Biochemist: The target is an N-acetyltransferase from a Flavobacteriales bacterium, possibly just one domain of it: MSDLSRIPMVNDTSSRQFEMEVDGRMAKVEYELNGTKMFLTHAKVPKSLAGKGVGAEIVERVFTFIEENNLKLVPMCSFVTAHLRKHPEWKRIVEKGVEV

The starting binder is a nanobody, numbered sequentially rather than by an antibody scheme: QVQLQESGGGLVQAGGSLRLSCAASGSTSSIKGMGWYRQAPGKEREFVAGIYRVGITAYADSVKGRFTISRDNDTVYLQMNSLKPEDTAVYYCAASLGLDLGEAGDMDYWGQGTQVTVSS

How does it sit?

Structural biologist: The structures and all effects on binding are computed predictions, not measurements. In the binder's CDR2, Tyr52 and Val54 rest on target Met76 and Ala58 on target Val98, while Thr57 and Tyr59 pair backbones with target Glu99 and Gly97. Framework Asp61 forms a salt bridge with target Lys96. In CDR3, Leu99 lies against target Glu32 and Phe39, Asp100 bridges to target Lys37, and both Asp100 and Asp106 hydrogen-bond to target Asn34.

Biochemist: The first candidate changes the binder's Ile56 to Phe, Tyr59 to Lys and Asp106 to Thr. Ile56 only grazes the target, Tyr59 meets target Gly97 and Glu99, and Asp106 holds target Asn34. What happens?

Structural biologist: Predicted binding is greatly reduced, with no reliable placement of the nanobody. Any of the three replacements could be responsible.

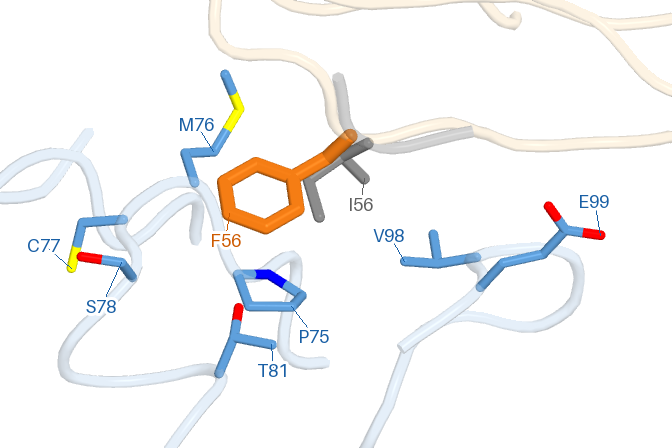
Ile56 to Phe near target Pro75, Thr81 and Glu99, with the old side chain gray, the new one orange and target residues blue. Here and below, any dashes link polar atoms that lie close in one sampled model; only those that persist from model to model count as bonds in the text.

Biochemist: What about Leu99 to Val, beside target Glu32 and Phe39?

Structural biologist: That is expected to enhance affinity, and it becomes the current lead. Valine keeps both contacts and adds target Met76, while binder Tyr52 gains target Val74 and binder Ile56 gains target Val100. The loops may settle slightly differently around it.

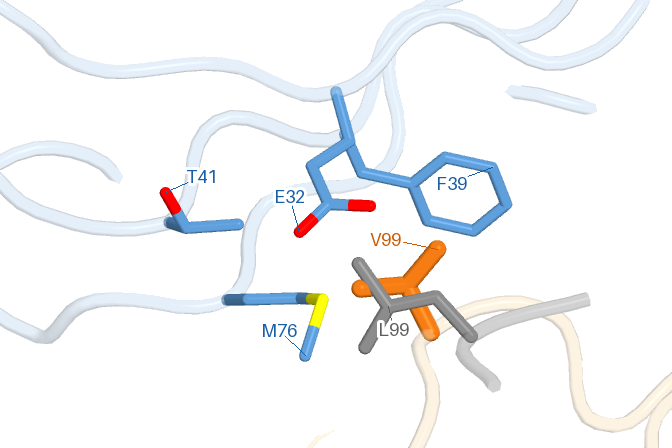
Leu99 to Val beside target Glu32, Phe39 and Met76.

Biochemist: Next come Tyr52 to Leu, Asp100 to Glu and Glu103 to Thr. Tyr52 covers target Val74 and Met76, Asp100 engages target Asn34, Lys37 and Phe39, and Glu103 skims the first two of those.

Structural biologist: They are predicted to destabilize the complex severely, leaving no dependable pose. Losing the ring or lengthening the acid might matter, but the effects are inseparable.

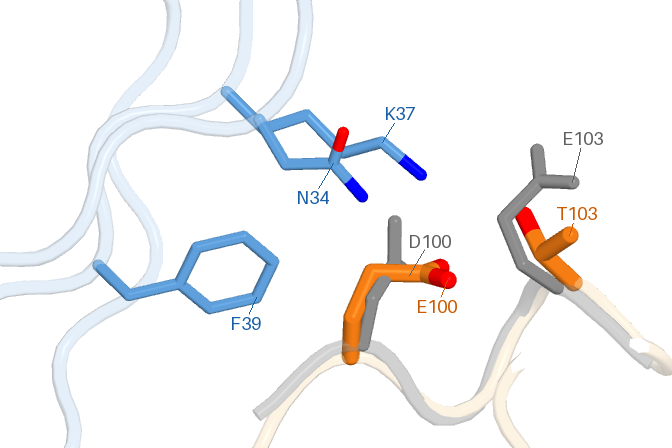
Asp100 to Glu and Glu103 to Thr, overlaid on the earlier pose near target Asn34, Lys37 and Phe39.

Biochemist: And Tyr52 to Trp over that same Val74 and Met76 patch, with Thr57 to Lys and Tyr59 to His, where the backbone pairs with target Glu99 and Gly97?

Structural biologist: Predicted binding is improved, so all three carry forward. Tryptophan covers the same patch, the backbone bonds survive, and His59 adds a hydrogen bond to target Glu99, although binder Ile56 loses some contacts. The broader ring or the new bond could explain the gain.

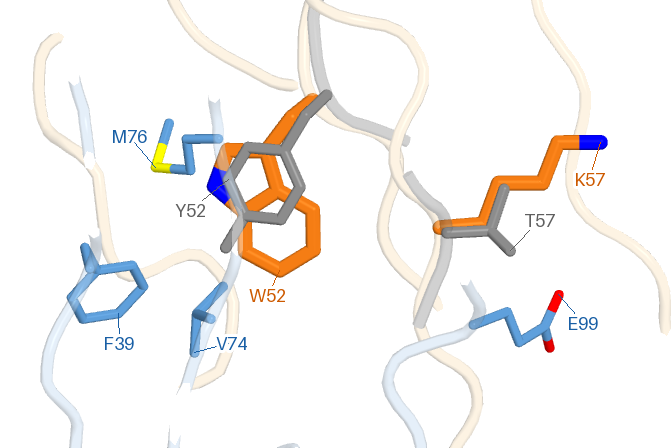
Tyr52 to Trp and Thr57 to Lys, with target Val74, Met76 and Glu99.

Biochemist: Now Ala58 to Gly, Val99 to Leu and Asp100 to Tyr. Ala58 touches target Val98, Val99 touches target Glu32, Phe39 and Met76, and Asp100 bridges to target Lys37.

Structural biologist: Expected affinity falls sharply, and the binding mode is uncertain. Removing a methyl group and a salt bridge together may be too costly.

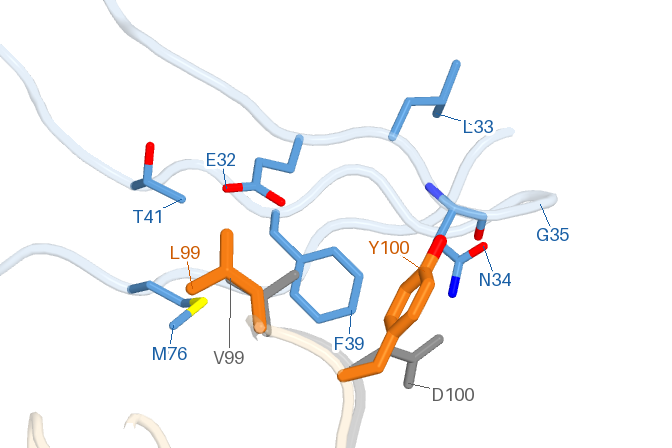
Val99 to Leu and Asp100 to Tyr, overlaid on the earlier pose near target Asn34, Phe39 and Met76.

Biochemist: How does Val99 to Asn fare alone, against target Glu32, Phe39 and Met76?

Structural biologist: Predicted binding is drastically reduced, and no convincing pose emerges. An amide probably sheds water there without finding good hydrogen-bond partners.

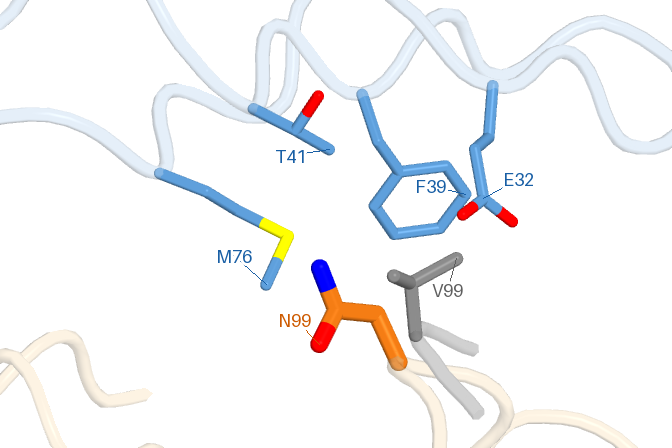
Val99 to Asn, overlaid on the earlier pose beside target Glu32, Phe39 and Met76.

Biochemist: Suppose it is Val99 to Ile in that spot, with Ile56 to Tyr, where the contact is only glancing?

Structural biologist: The pair is expected to reduce affinity greatly. Tyr56 reaches target Met76 and Thr81 and bonds to the backbone of target Cys77, but binder Ile99 and Val54 no longer touch Met76. The tyrosine may crowd its neighbors away.

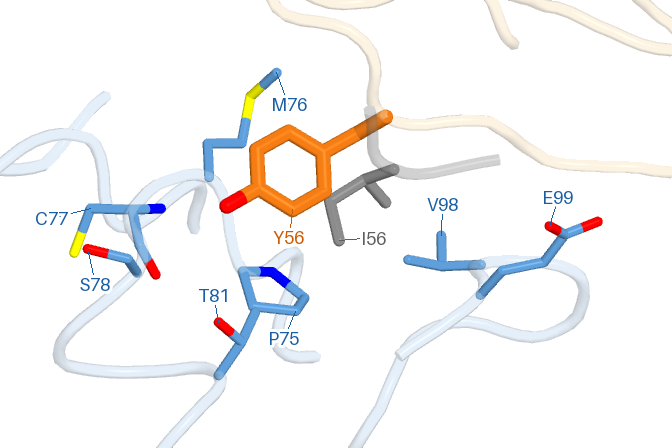
Ile56 to Tyr among target Met76, Cys77 and Thr81.

Biochemist: And Ile56 to Ser? The isoleucine just brushes target Pro75, Thr81, Val98 and Glu99.

Structural biologist: Predicted binding is essentially unchanged, so the current lead stays. Serine bonds to the backbone of target Pro75 and some packing appears elsewhere, but binder His59, Glu103 and Asp106 each lose a polar interaction. The gains and losses seem to cancel.

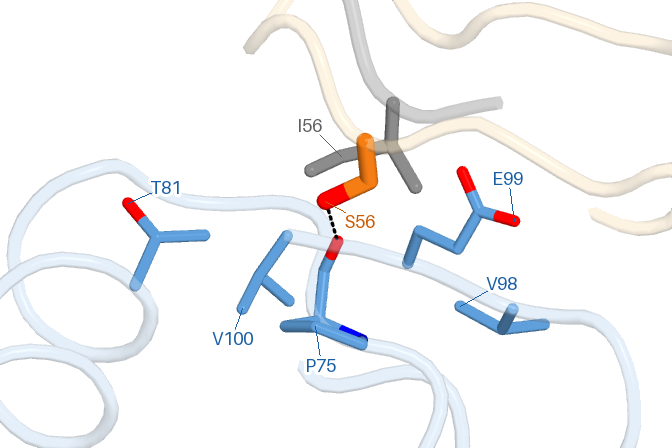
Ile56 to Ser near target Pro75, Thr81 and Val98.

Biochemist: What does Val99 to Phe do against target Glu32, Phe39 and Met76?

Structural biologist: It is predicted to stabilize the complex and joins the current lead. The ring keeps those partners and reaches target Thr41, while binder Ile56 now meets Met76. It likely covers this largely nonpolar surface more fully.

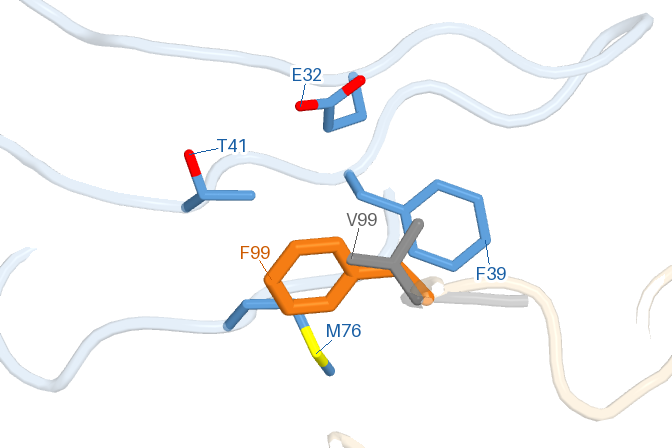
Val99 to Phe against target Glu32, Phe39, Thr41 and Met76.

Biochemist: Then Phe99 to Asp, among those same four target residues?

Structural biologist: Predicted binding is far weaker, without a trustworthy pose. A carboxylate would be costly to bury against target Phe39 and Met76, and target Glu32 probably repels it.

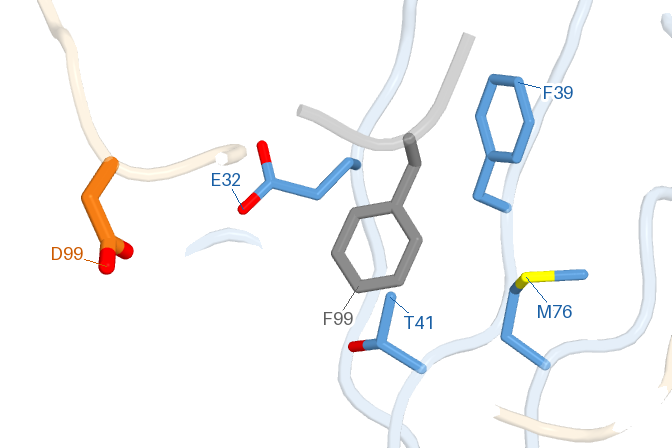
Phe99 to Asp, overlaid on the earlier pose beside target Glu32, Phe39, Thr41 and Met76.

Biochemist: Consider Trp52 to Glu with Asp100 to Ser. Trp52 lies over target Val74 and Met76, and Asp100 holds target Asn34 and Lys37.

Structural biologist: A large loss of affinity is expected, and the nanobody has no clear placement. Charge on a greasy patch and a missing salt bridge are both plausible causes.

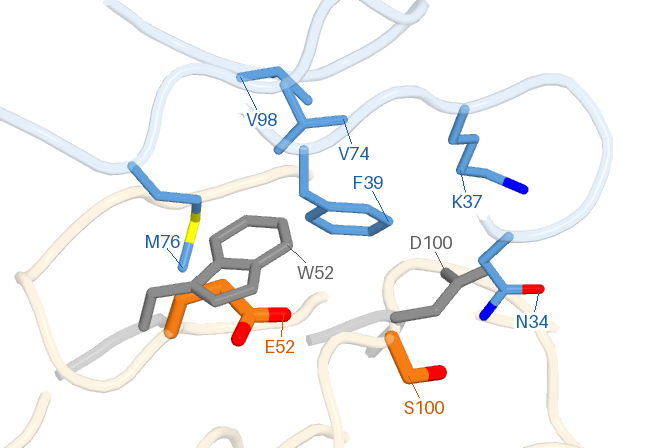
Asp100 to Ser and Trp52 to Glu, with target Asn34, Lys37, Val74 and Met76.

Biochemist: How about Trp52 to Tyr and Phe99 to Leu, both on target Met76, plus Glu103 to Asp, where the glutamate bridges to target Lys37?

Structural biologist: Predicted binding is heavily reduced. Tyr52 loses target Val74, Leu99 loses target Thr41 and Met76, and Asp103 makes no lasting contact. All three side chains are smaller and apparently fall short.

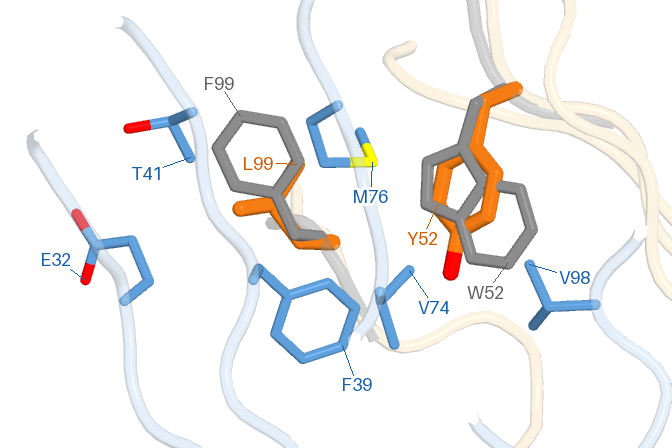
Phe99 to Leu and Trp52 to Tyr, with target Phe39, Thr41, Val74 and Met76.

Biochemist: Another candidate has Trp52 to Ile, Ala58 to Asn and Asp100 to Tyr, at the contacts with target Met76, Val98 and Lys37 respectively.

Structural biologist: This is predicted to destabilize the complex greatly, and the pose is unresolved. Every candidate replacing Asp100 so far fares badly, though always alongside other changes.

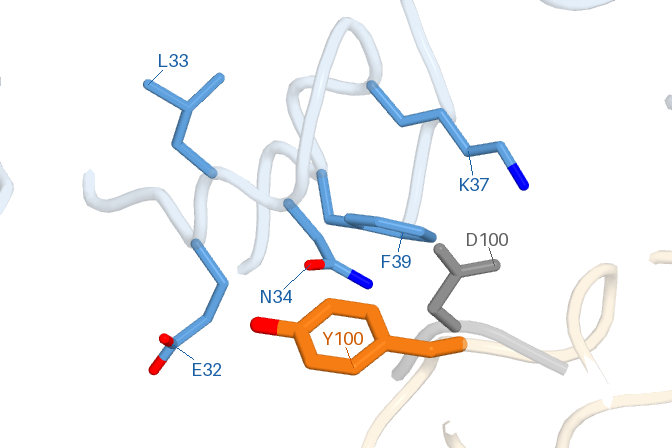
Asp100 to Tyr, overlaid on the earlier pose near target Asn34, Lys37 and Phe39.

Biochemist: What of Trp52 to Phe and Phe99 to Tyr, both touching target Met76, with Ala58 to Gln beside target Val98?

Structural biologist: Expected affinity drops steeply. Both rings keep their partners, and Gln58 adds a bond to the backbone of target Lys96. Binder Ile56 slips off target Met76 and binder Asp100 fits less closely against target Asn34, but these contacts hardly explain so large a loss.

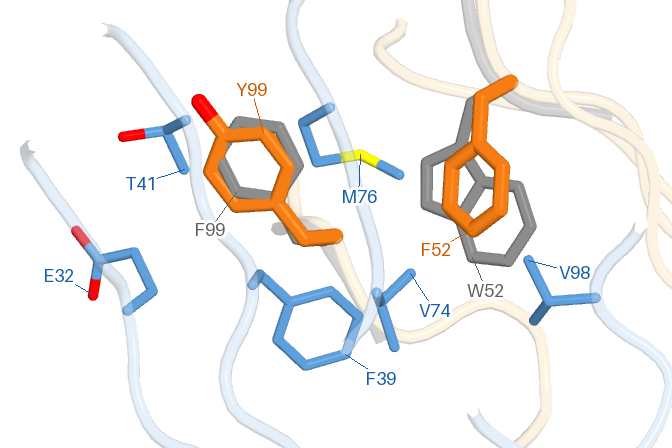
Phe99 to Tyr and Trp52 to Phe, with target Phe39, Val74 and Met76.

Biochemist: And Phe99 to Tyr with Gly102 to Leu? The phenylalanine spans target Glu32, Phe39, Thr41 and Met76, while the glycine scarcely reaches target Lys37.

Structural biologist: Together they are expected to enhance affinity, and both enter the current lead. Tyr99 retains all four partners, and Leu102 nestles against target Lys37 and Glu95, perhaps along their aliphatic stems. That added packing may help, though neither replacement is tested alone.

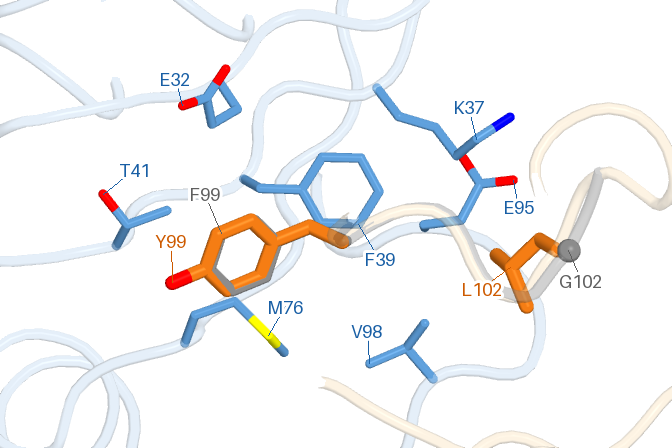
Phe99 to Tyr and Gly102 to Leu, with target Lys37, Phe39, Met76 and Glu95.

Biochemist: Take Ile56 to Tyr, Glu103 to Tyr and Asp106 to Thr. The old residues contact target Met76, Lys37 and Asn34 respectively.

Structural biologist: Predicted binding is reduced. Tyr56 bonds to the backbone of target Cys77 and Ser78, but binder Val54 again leaves Met76, and neither Tyr103 nor Thr106 holds the target steadily. Those losses probably outweigh the new bonds.

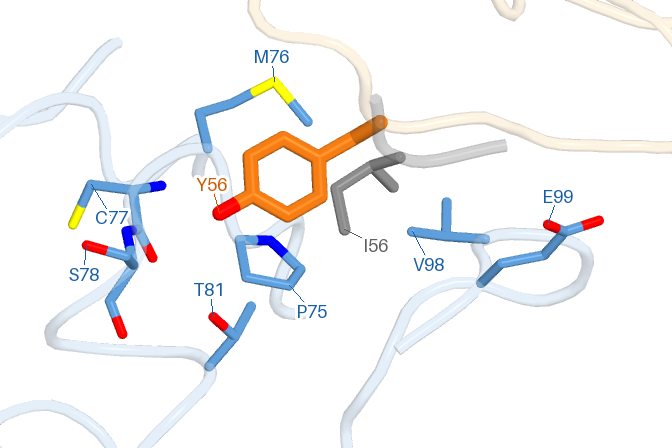
Ile56 to Tyr beside target Met76, Cys77, Ser78 and Thr81.

Biochemist: Which design comes out best?

Structural biologist: The one carrying Trp52, Lys57, His59, Tyr99 and Leu102. Its interface is confidently modelled, and its predicted binding is greatly improved over the start: QVQLQESGGGLVQAGGSLRLSCAASGSTSSIKGMGWYRQAPGKEREFVAGIWRVGIKAHADSVKGRFTISRDNDTVYLQMNSLKPEDTAVYYCAASLGYDLLEAGDMDYWGQGTQVTVSS

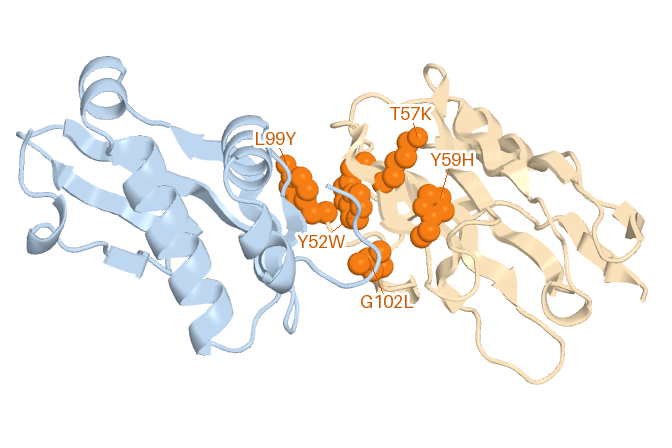
The whole final complex, with the target pale blue, the binder pale orange and side chains that differ from the start as orange spheres.

Biochemist: So what does this target want from a binder?

Structural biologist: The predictions favor nonpolar cover around target Met76, with tryptophan at binder position 52, support from Val54 and Ile56, and an aromatic ring at 99 that also spans target Phe39 and Thr41. They favor keeping the backbone pairing at binder 57 and 59, a small alanine at 58, and Asp61 facing target Lys96. Around target Asn34 and Lys37, they favor the binder's Asp100, Glu103 and Asp106, with leucine at 102.

The clearest thing to avoid is a small polar or acidic side chain at binder 99. Rings at 56, smaller residues at 52 and replacements of the CDR3 acids also accompany predicted losses, but only in combinations, so those warnings are less certain.